The binder covered a stretch of β-strand at the N-terminus of its target, together with neighboring strands and loops. This surface mixed exposed backbone, hydrophobic side chains and several arginines. It belonged to an MsnO8 family LLM class oxidoreductase from Actinomycetes.

Target sequence: MRISLLDRSRTRAGRDEQAALADSVERAVAAEQLGYHRFWVAEHHTVPGIASGAPAVLLAAIGQRTERIRLGSGGVMLPNHRPLVVAEQFLMLEALTPGRIDLGLGRSLGFTAPVREALGRTEASTEDFAAEVGQVRDLLEGTAPLTARPVATEPPPMHLLATGAGLGIAARL

Starting minibinder, 66 residues: MRIIRDGDVTTIIIENDDGTYTVIVRVRTPDGTIYTVVYIRDNEDVEIPQVEFDGDDVEIIIPIDN

In silico complex, binder last:
């Protein structure tokens, strides 16, 4: 059994959204000292008080401040992205933070129609998601028609996250 | 008391007298091992953890309450 944390870069009382990012980095440093297995960062867009629009960017910052804890996206909402760009970001993370990067993938769309339009994705079928997961896998492994760079000897492991809404805001009452 | 069952994962959420919530996560692995994790949360939208299986290994992902 392993215990991990999921961070959404949520603001705390009396702190702004910029501080929430700095707080996420310090929290990951503390999580490592406390012996947590992995630090997952979420993806959310245009939600007041949540500064988690680019998980790969935050993971890069955390990777430079930690030494051992595993770092992952919990998850990149793949329909909101281009598979090549996701693969490139995570190959870069692996190169910068070797042996510690996990690519968690979810299938959630933006919460509102304006957000979905701004992200360029209004629908995502199960078949579309599966095809795009396969594209990312092939790009990471170097078996796709295009070569994503930097080429990795051991690409980051991929994780399909269990909930359809991902690790986002799905609270149960 | 609220109980959420999802296959081999049972999450129990108990409202405490002080308005906090006790979250109990019980996970049964394929080999029959039972893991139990307990943590406290503040009020509102108590978020249940996510549980990922890799054979008999399990990762319990606790959302941070900021």
């Amino acid at each position: 059994m392993r215990i991990s944390l999921l961070d959404r870069s949520r603001t705390r009382a009396g702190r702004d959204e910029q501080a929430a990012l700095a707080d996420s980095v310090e929290r990951a440093v503390a999580a490592e000292q406390l012996g947590y297995h992995r630090f997952w960062v979420a993806e959310h867009h245009t939600v007041p008080g949540i500064a988690s629009g680019a998980p790969a960017v935050l993971l890069a910052a955390i990777g430079q401040r930690t030494e051992r804890i595993r770092l992952g996206s919990g998850g990149v909402m793949l329909p909101n992205h281009r598979p090549l760009v996701v693969a490139e970001q995570f190959l870069m993370l692996e190169a910068l933070t070797p042996g510690r990067i996990d690519l968690g993938l979810g299938r959630s769309l933006g919460f509102t129609a304006p957000v979905r339009e701004a992200l360029g994705r209004t629908e995502a079928s199960t078949e579309d998601f599966a095809a795009e997961v396969g594209q990312v896998r092939d790009l990471l492994e170097g078996t796709a028609p295009l070569t994503a760079r930097p080429v990795a000897t051991e690409p980051p492991p991929m994780h399909l996250l269990a909930t359809g809404a991902g690790l986002g805001i799905a609270a149960r009452l | 008391m609220r109980i959420i069952r999802d296959g081999d994962v049972t999450t129990i959420i108990i409202e405490n007298d002080d308005g906090t919530y006790t979250v109990i996560v019980r996970v049964r692995t394929p080999d029959g091992t039972i893991y139990t994790v307990v943590y406290i949360r503040d009020n509102e939208d108590v978020e249940i953890p996510q549980v990922e299986f890799d054979g008999d290994d399990v990762e319990i992902i606790i959302p941070i309450d900021n």

Every structure and outcome here came from computation, and none was confirmed by experiment. In the starting model, the binder's sixth strand paired with the target's first, with binder V58, I60, I62 and the following loop residue I64 making backbone hydrogen bonds to target R2, S4 and L6. Each mutant was compared with the parent sequence, meaning the best design up to that point.

The first swap, E59D, shortened a sixth-strand glutamate that hydrogen-bonded to target S4 and W40 and formed a salt bridge with target R38. The mutant came out about level in the prediction and was not kept. Aspartate still reached S4 and R38 but lost W40, and the binder shifted, bringing its E52 to target R38 and H159. These gains may have offset the loss.

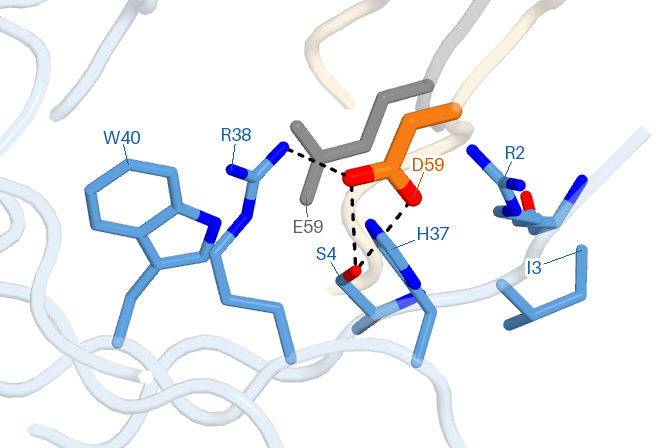
Binder swap E59D near target S4, R38 and W40, with the old side chain gray, the new one orange and target residues blue. In every panel, a dashed line is a polar contact in that particular model; the text counts only contacts that most of the models share.

T11V changed a second-strand threonine with no steady target contact, while Y35H replaced a fourth-strand tyrosine resting on target M1. The pair was favored by the calculation and became the parent sequence. Histidine stayed against M1, and V11 met target L167, as did binder I4, D6 and V9. Trading a hydroxyl for a methyl plausibly helped gather a largely hydrophobic patch around that leucine, although this mutant could not separate the two swaps.

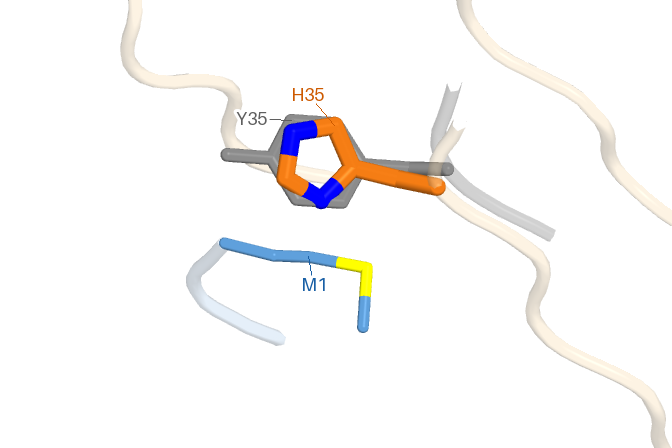
Binder swap Y35H beside target M1.

Next came V37M and E52L. Binder V37, on the fourth strand, touched target M1 and I3, while E52, on the fifth, made polar contacts with target R38, H159 and R172 and lay against A170 and A171. The calculation showed no real preference, so the parent sequence stood. Methionine kept valine's partners, leucine retained only H159 and A170, and binder F53 reached target I169. The glutamate's polar bonds seemed replaceable.

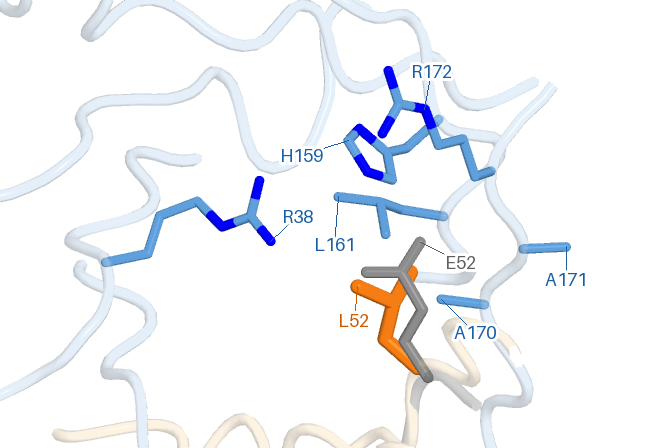
Binder swap E52L among target R38, H159, A170 and R172.

P63D put an acid in place of a sixth-strand proline that only grazed target L6. This mutant came out behind and was dropped. Aspartate leaned on L6 and formed a salt bridge with target R8, but the binder moved. Its I4 and V9 left target L167, its V51 lost a backbone bond to target G168, and its D65 approached the like-charged target D7. The new salt bridge apparently did not repay these costs.

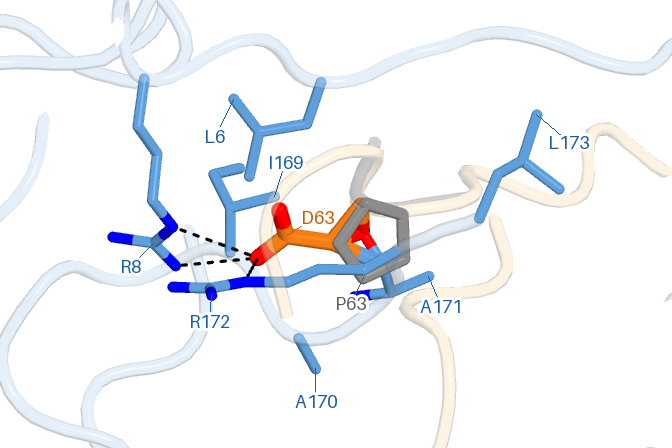
Binder swap P63D near target L6 and R8.

E15K reversed a second-strand charge that had no lasting contact with the target, and I48L reshaped a loop residue touching target L167. The mutant came out ahead in the prediction, and both swaps were carried forward. L48 now covered target G166 as well as L167, whereas K15 still found no partner. A better fit of leucine against this loop was the simplest reading, but an effect of the charge change could not be excluded.

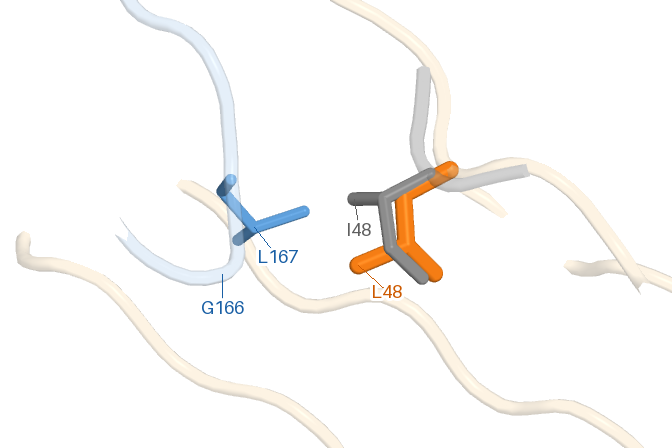
Binder swap I48L beside target G166 and L167.

H35Y restored the original tyrosine where histidine lay against target M1. The reversal was disfavored by the calculation, so histidine stayed. Tyrosine also touched M1, but contacts disappeared elsewhere: binder Q50 with target G168, binder E52 with target R172, and binder D54 with target R2. This single swap showed that histidine mattered in its own right, perhaps because its smaller ring let the sheet settle more evenly.

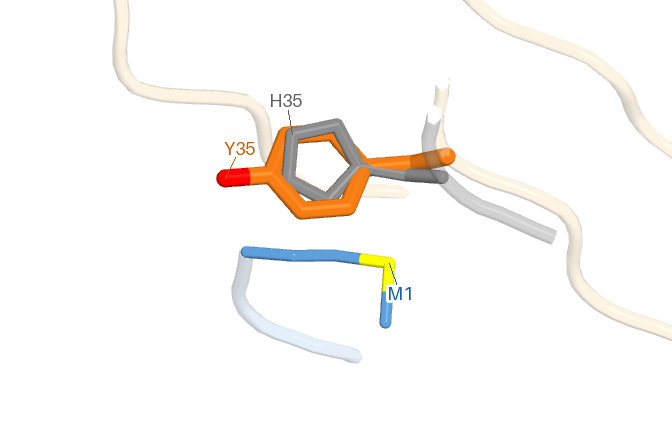
Binder swap H35Y beside target M1.

E47D shortened a loop glutamate paired with target R8, and E59M removed the acid that engaged target S4, R38 and W40. The mutant fell far behind in the prediction and was discarded. The binder could not be placed reliably, leaving no new contacts to interpret. Methionine lacked the carboxylate that aspartate had preserved at position 59, a possible cause, but E47D could also have been responsible.

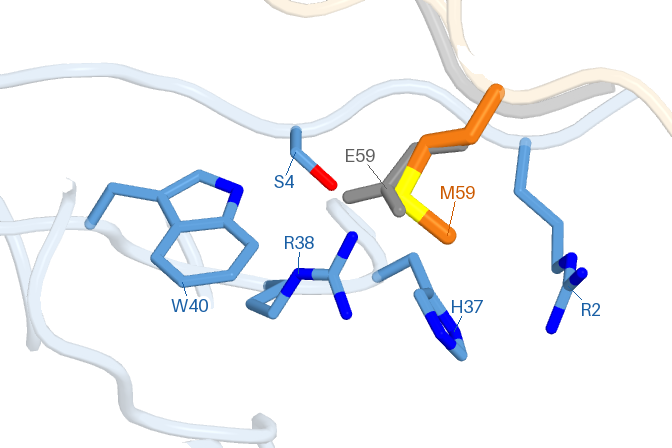
Binder swap E59M near target S4, R38 and W40.

E52L returned alongside N66Q. In the parent sequence, E52 contacted target H159 and A170 through R172, and the terminal N66 hydrogen-bonded to target R10. The prediction was essentially unchanged, and neither swap was adopted. Leucine nestled against target W40, H159 and A170, while glutamine touched R10 without the hydrogen bond. Nonpolar contact at position 52 probably stood in for the lost polar bonds.

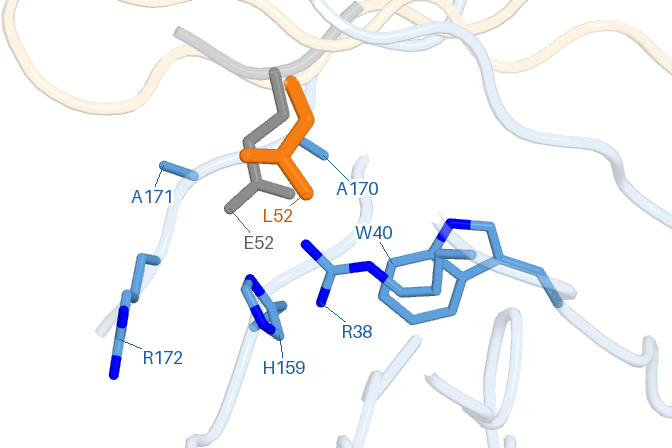
Binder swap E52L among target W40, H159 and A170.

E47D was then combined with D57W. Binder E47 formed its salt bridge with target R8, and D57, on the sixth strand, paired with target R2 and hydrogen-bonded to the backbone of M1. The calculation strongly disfavored this mutant, leaving the parent sequence in place. D47 kept the bridge to R8, whereas tryptophan merely lay against R2. The lost polar bonds pointed toward position 57, though E47D was never tested alone.

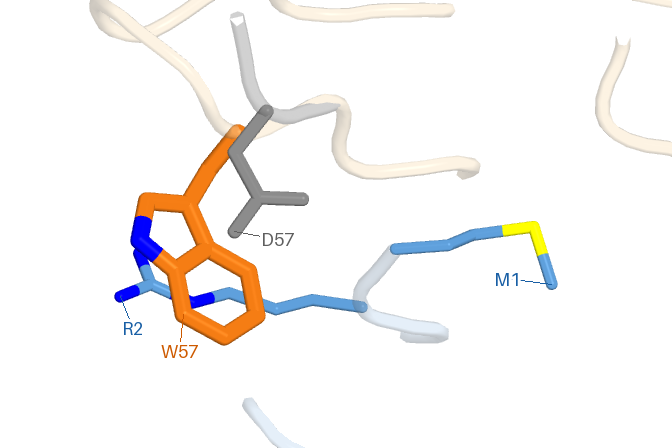
Binder swap D57W beside target M1 and R2.

V51A trimmed a fifth-strand valine whose backbone bonded to target G168 and A170, and I61R replaced a sixth-strand isoleucine resting on target W40. The pair came out behind and was set aside. Arginine still touched W40, but A51 lost the G168 bond and binder E52 let go of target A171 and R172. Loosening of the fifth strand may have outweighed the contacts gained, which included a salt bridge from binder D45 to target R8.

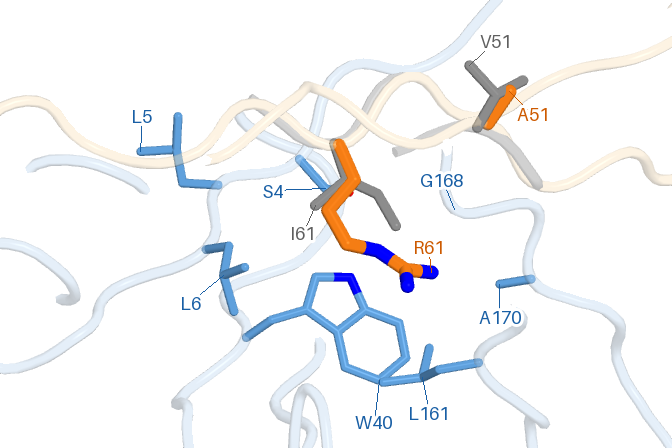
Binder swaps V51A and I61R with target L6, W40, G168 and A170.

V58I and I60L altered two sixth-strand residues that both pressed on target M1 and paired with the target's backbone. The mutant was heavily disfavored by the calculation and was not retained. Their backbone bonds survived, but L60 lost M1, and binder Q50 and E52 gave up contacts with target G168, A171 and R172. Since both swaps preserved hydrophobicity, side-chain size or branching probably mattered at one or both positions.

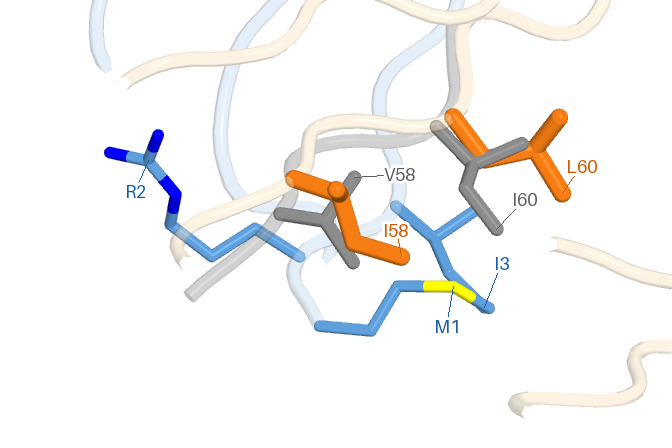
Binder swaps V58I and I60L beside target M1, R2 and I3.

E52I, on its own, replaced the glutamate lying along target H159 and A170 through R172. It finished roughly even with the parent sequence, which was kept. Like leucine before it, isoleucine contacted target W40, H159 and A170. The two aromatic side chains and the alanine seemed to offer enough nonpolar surface to make a charge unnecessary here.

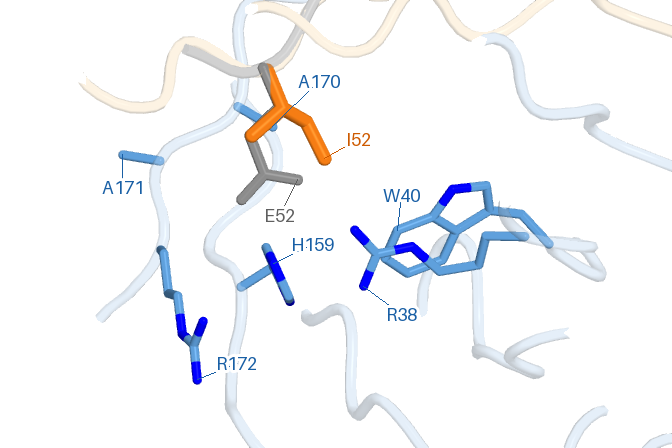
Binder swap E52I among target W40, H159 and A170.

D57Y exchanged the aspartate that held target R2 and the M1 backbone for an aromatic ring. It came out behind in the prediction, and aspartate remained. Tyrosine lay against R2 without either polar bond, and binder D54 switched its salt bridge from target R2 to R172. Together with the tryptophan mutant, this suggested that R2 was better served by an acid than by a ring.

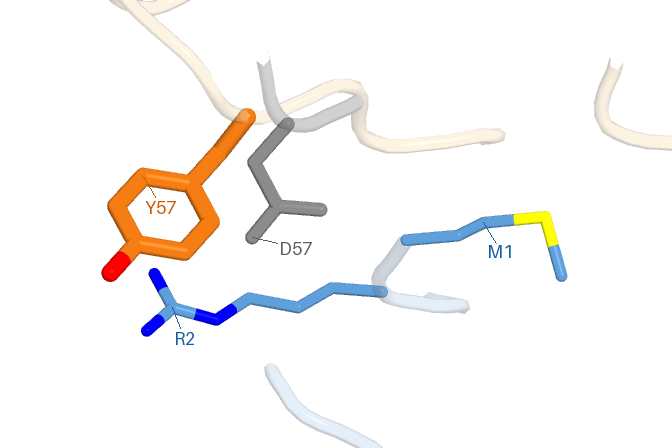
Binder swap D57Y beside target M1 and R2.

F53L changed a fifth-strand residue that just brushed target A170, and I61Y enlarged the isoleucine on target W40. The mutant came out far behind and was rejected. Tyrosine kept touching W40, but L53 had no steady partner, and the binder shifted, losing contacts with target R2, L167 and A171. Crowding at position 61 would also have fitted the arginine result, although neither swap there was made alone.

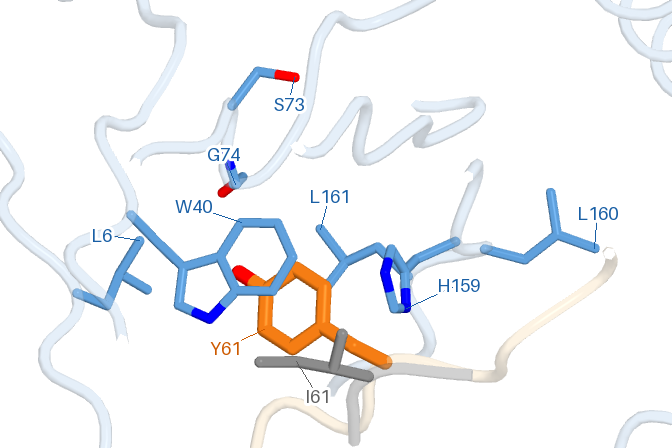
Binder swap I61Y near target L6, W40 and H159, with the old binder laid onto the new pose.

I64V removed one carbon from the loop isoleucine that sat among target L5, L6, D7, R27 and F39. The calculation favored it, and it became the parent sequence. Valine kept the backbone bond to L6 and still touched L5, D7 and R27, but no longer packed against L6 or F39. The contacts did not explain the gain, though a smaller side chain may have fitted with less strain.

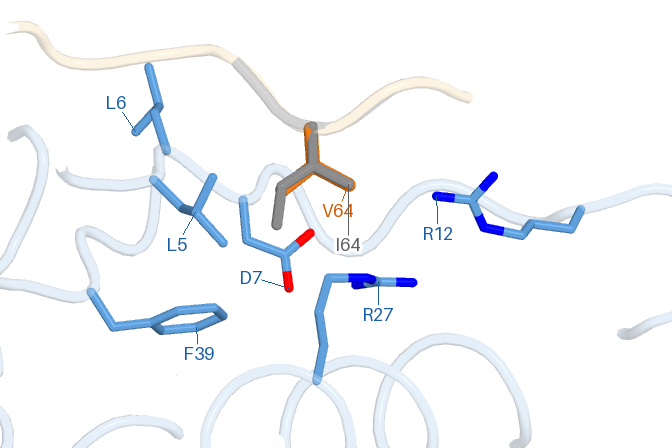
Binder swap I64V among target L5, L6, D7, R27 and F39.

P49W replaced a loop proline that skimmed target L167 and G168, while V58E put a charge at the valine resting on target M1 and backbone-bonded to R2. The mutant was strongly disfavored and went no further. The prediction gave no dependable arrangement of the two proteins. Either a bulky ring in the loop or a carboxylate against methionine could have been the cause.

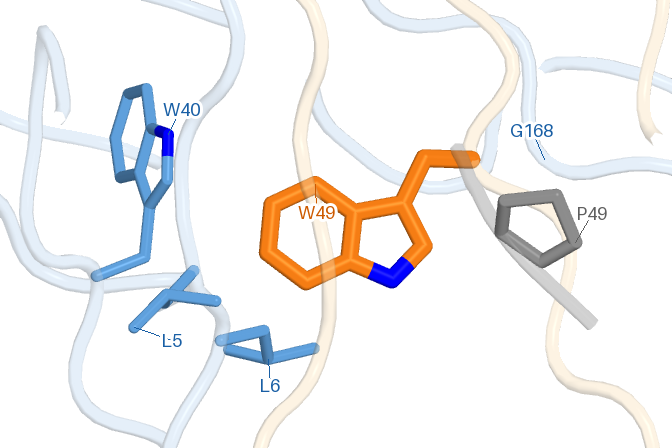
Binder swap P49W near target L6, W40 and G168, with the mutant laid onto the earlier design's pose.

Q50R changed a fifth-strand glutamine touching target G168, and V64E changed the valine against target L5, D7 and R27. The pair came out behind the parent sequence and was not kept. R50 reached target L6, G74 and L161 but came near the positive R8. E64 formed salt bridges with target R12 and R27, yet lost L5 and sat beside the negative D7. Repulsion at either site may have outweighed the added attractions.

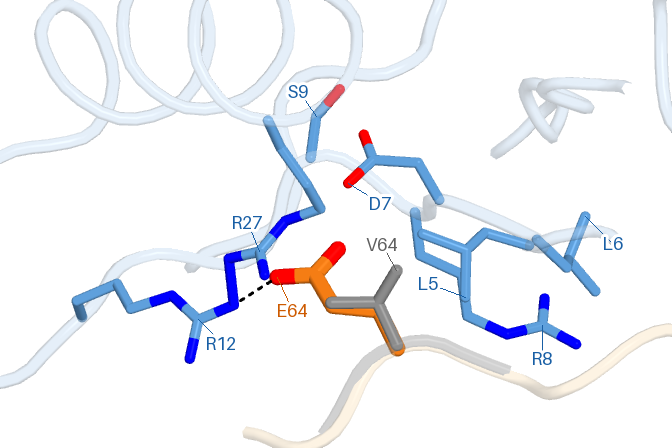
Binder swap V64E among target L5, D7, R12 and R27.

D6F replaced a first-strand aspartate lying on target L167, and H35L replaced the histidine on target M1. The mutant landed far behind in the prediction. Phenylalanine spread across target T163, G164, L167 and I169, and leucine still touched M1, but binder D57 and V58 lost their hold on that methionine. Disturbance around M1 was a plausible cause, though neither swap could be singled out.

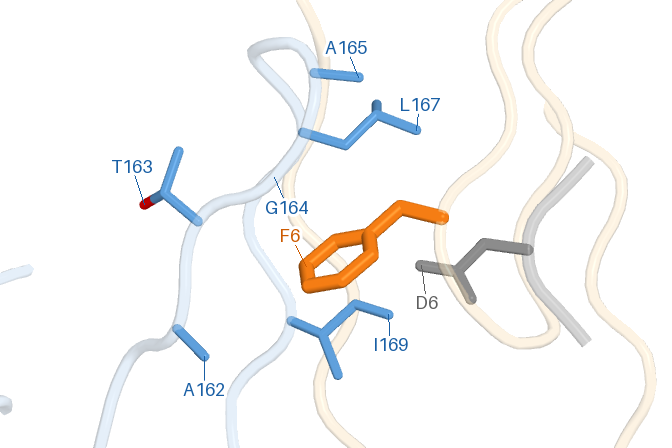
Binder swap D6F near target T163, G164, L167 and I169.

The best design overall was therefore the parent sequence carrying T11V, E15K, Y35H, I48L and I64V. It came out far ahead of the starting design, with a confidently predicted interface.

Final sequence: MRIIRDGDVTVIIIKNDDGTYTVIVRVRTPDGTIHTVVYIRDNEDVELPQVEFDGDDVEIIIPVDN

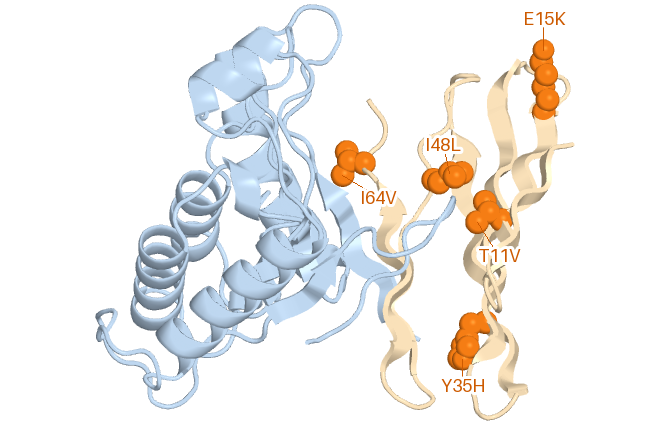
The final complex, with the target pale blue, the binder pale orange and the side chains that differ from the start as orange spheres.

The predictions favored a binder anchored by backbone pairing, through positions 58, 60, 62 and 64 along target R2 to L6, and through position 51 with target G168 and A170. Around target M1, they preferred histidine to tyrosine at binder position 35 and favored keeping the V58 and I60 pair. Around target L167, the favored designs had hydrophobic side chains at binder positions 11 and 48. They also kept binder I61 against target W40 and took a compact valine at position 64.

Acids at binder positions 47, 57 and 59 matched target R8, R2 and R38, respectively. Position 59 tolerated aspartate, and position 52 accepted glutamate, leucine or isoleucine about equally. The calculations argued against aromatic rings at 57 and aspartate at 63 and, less certainly because the swaps came in pairs, against aspartate at 47, larger residues at 61 and new charges at 50, 58 or 64. Added contacts generally went unrewarded when they came with a like charge nearby or a loosened strand.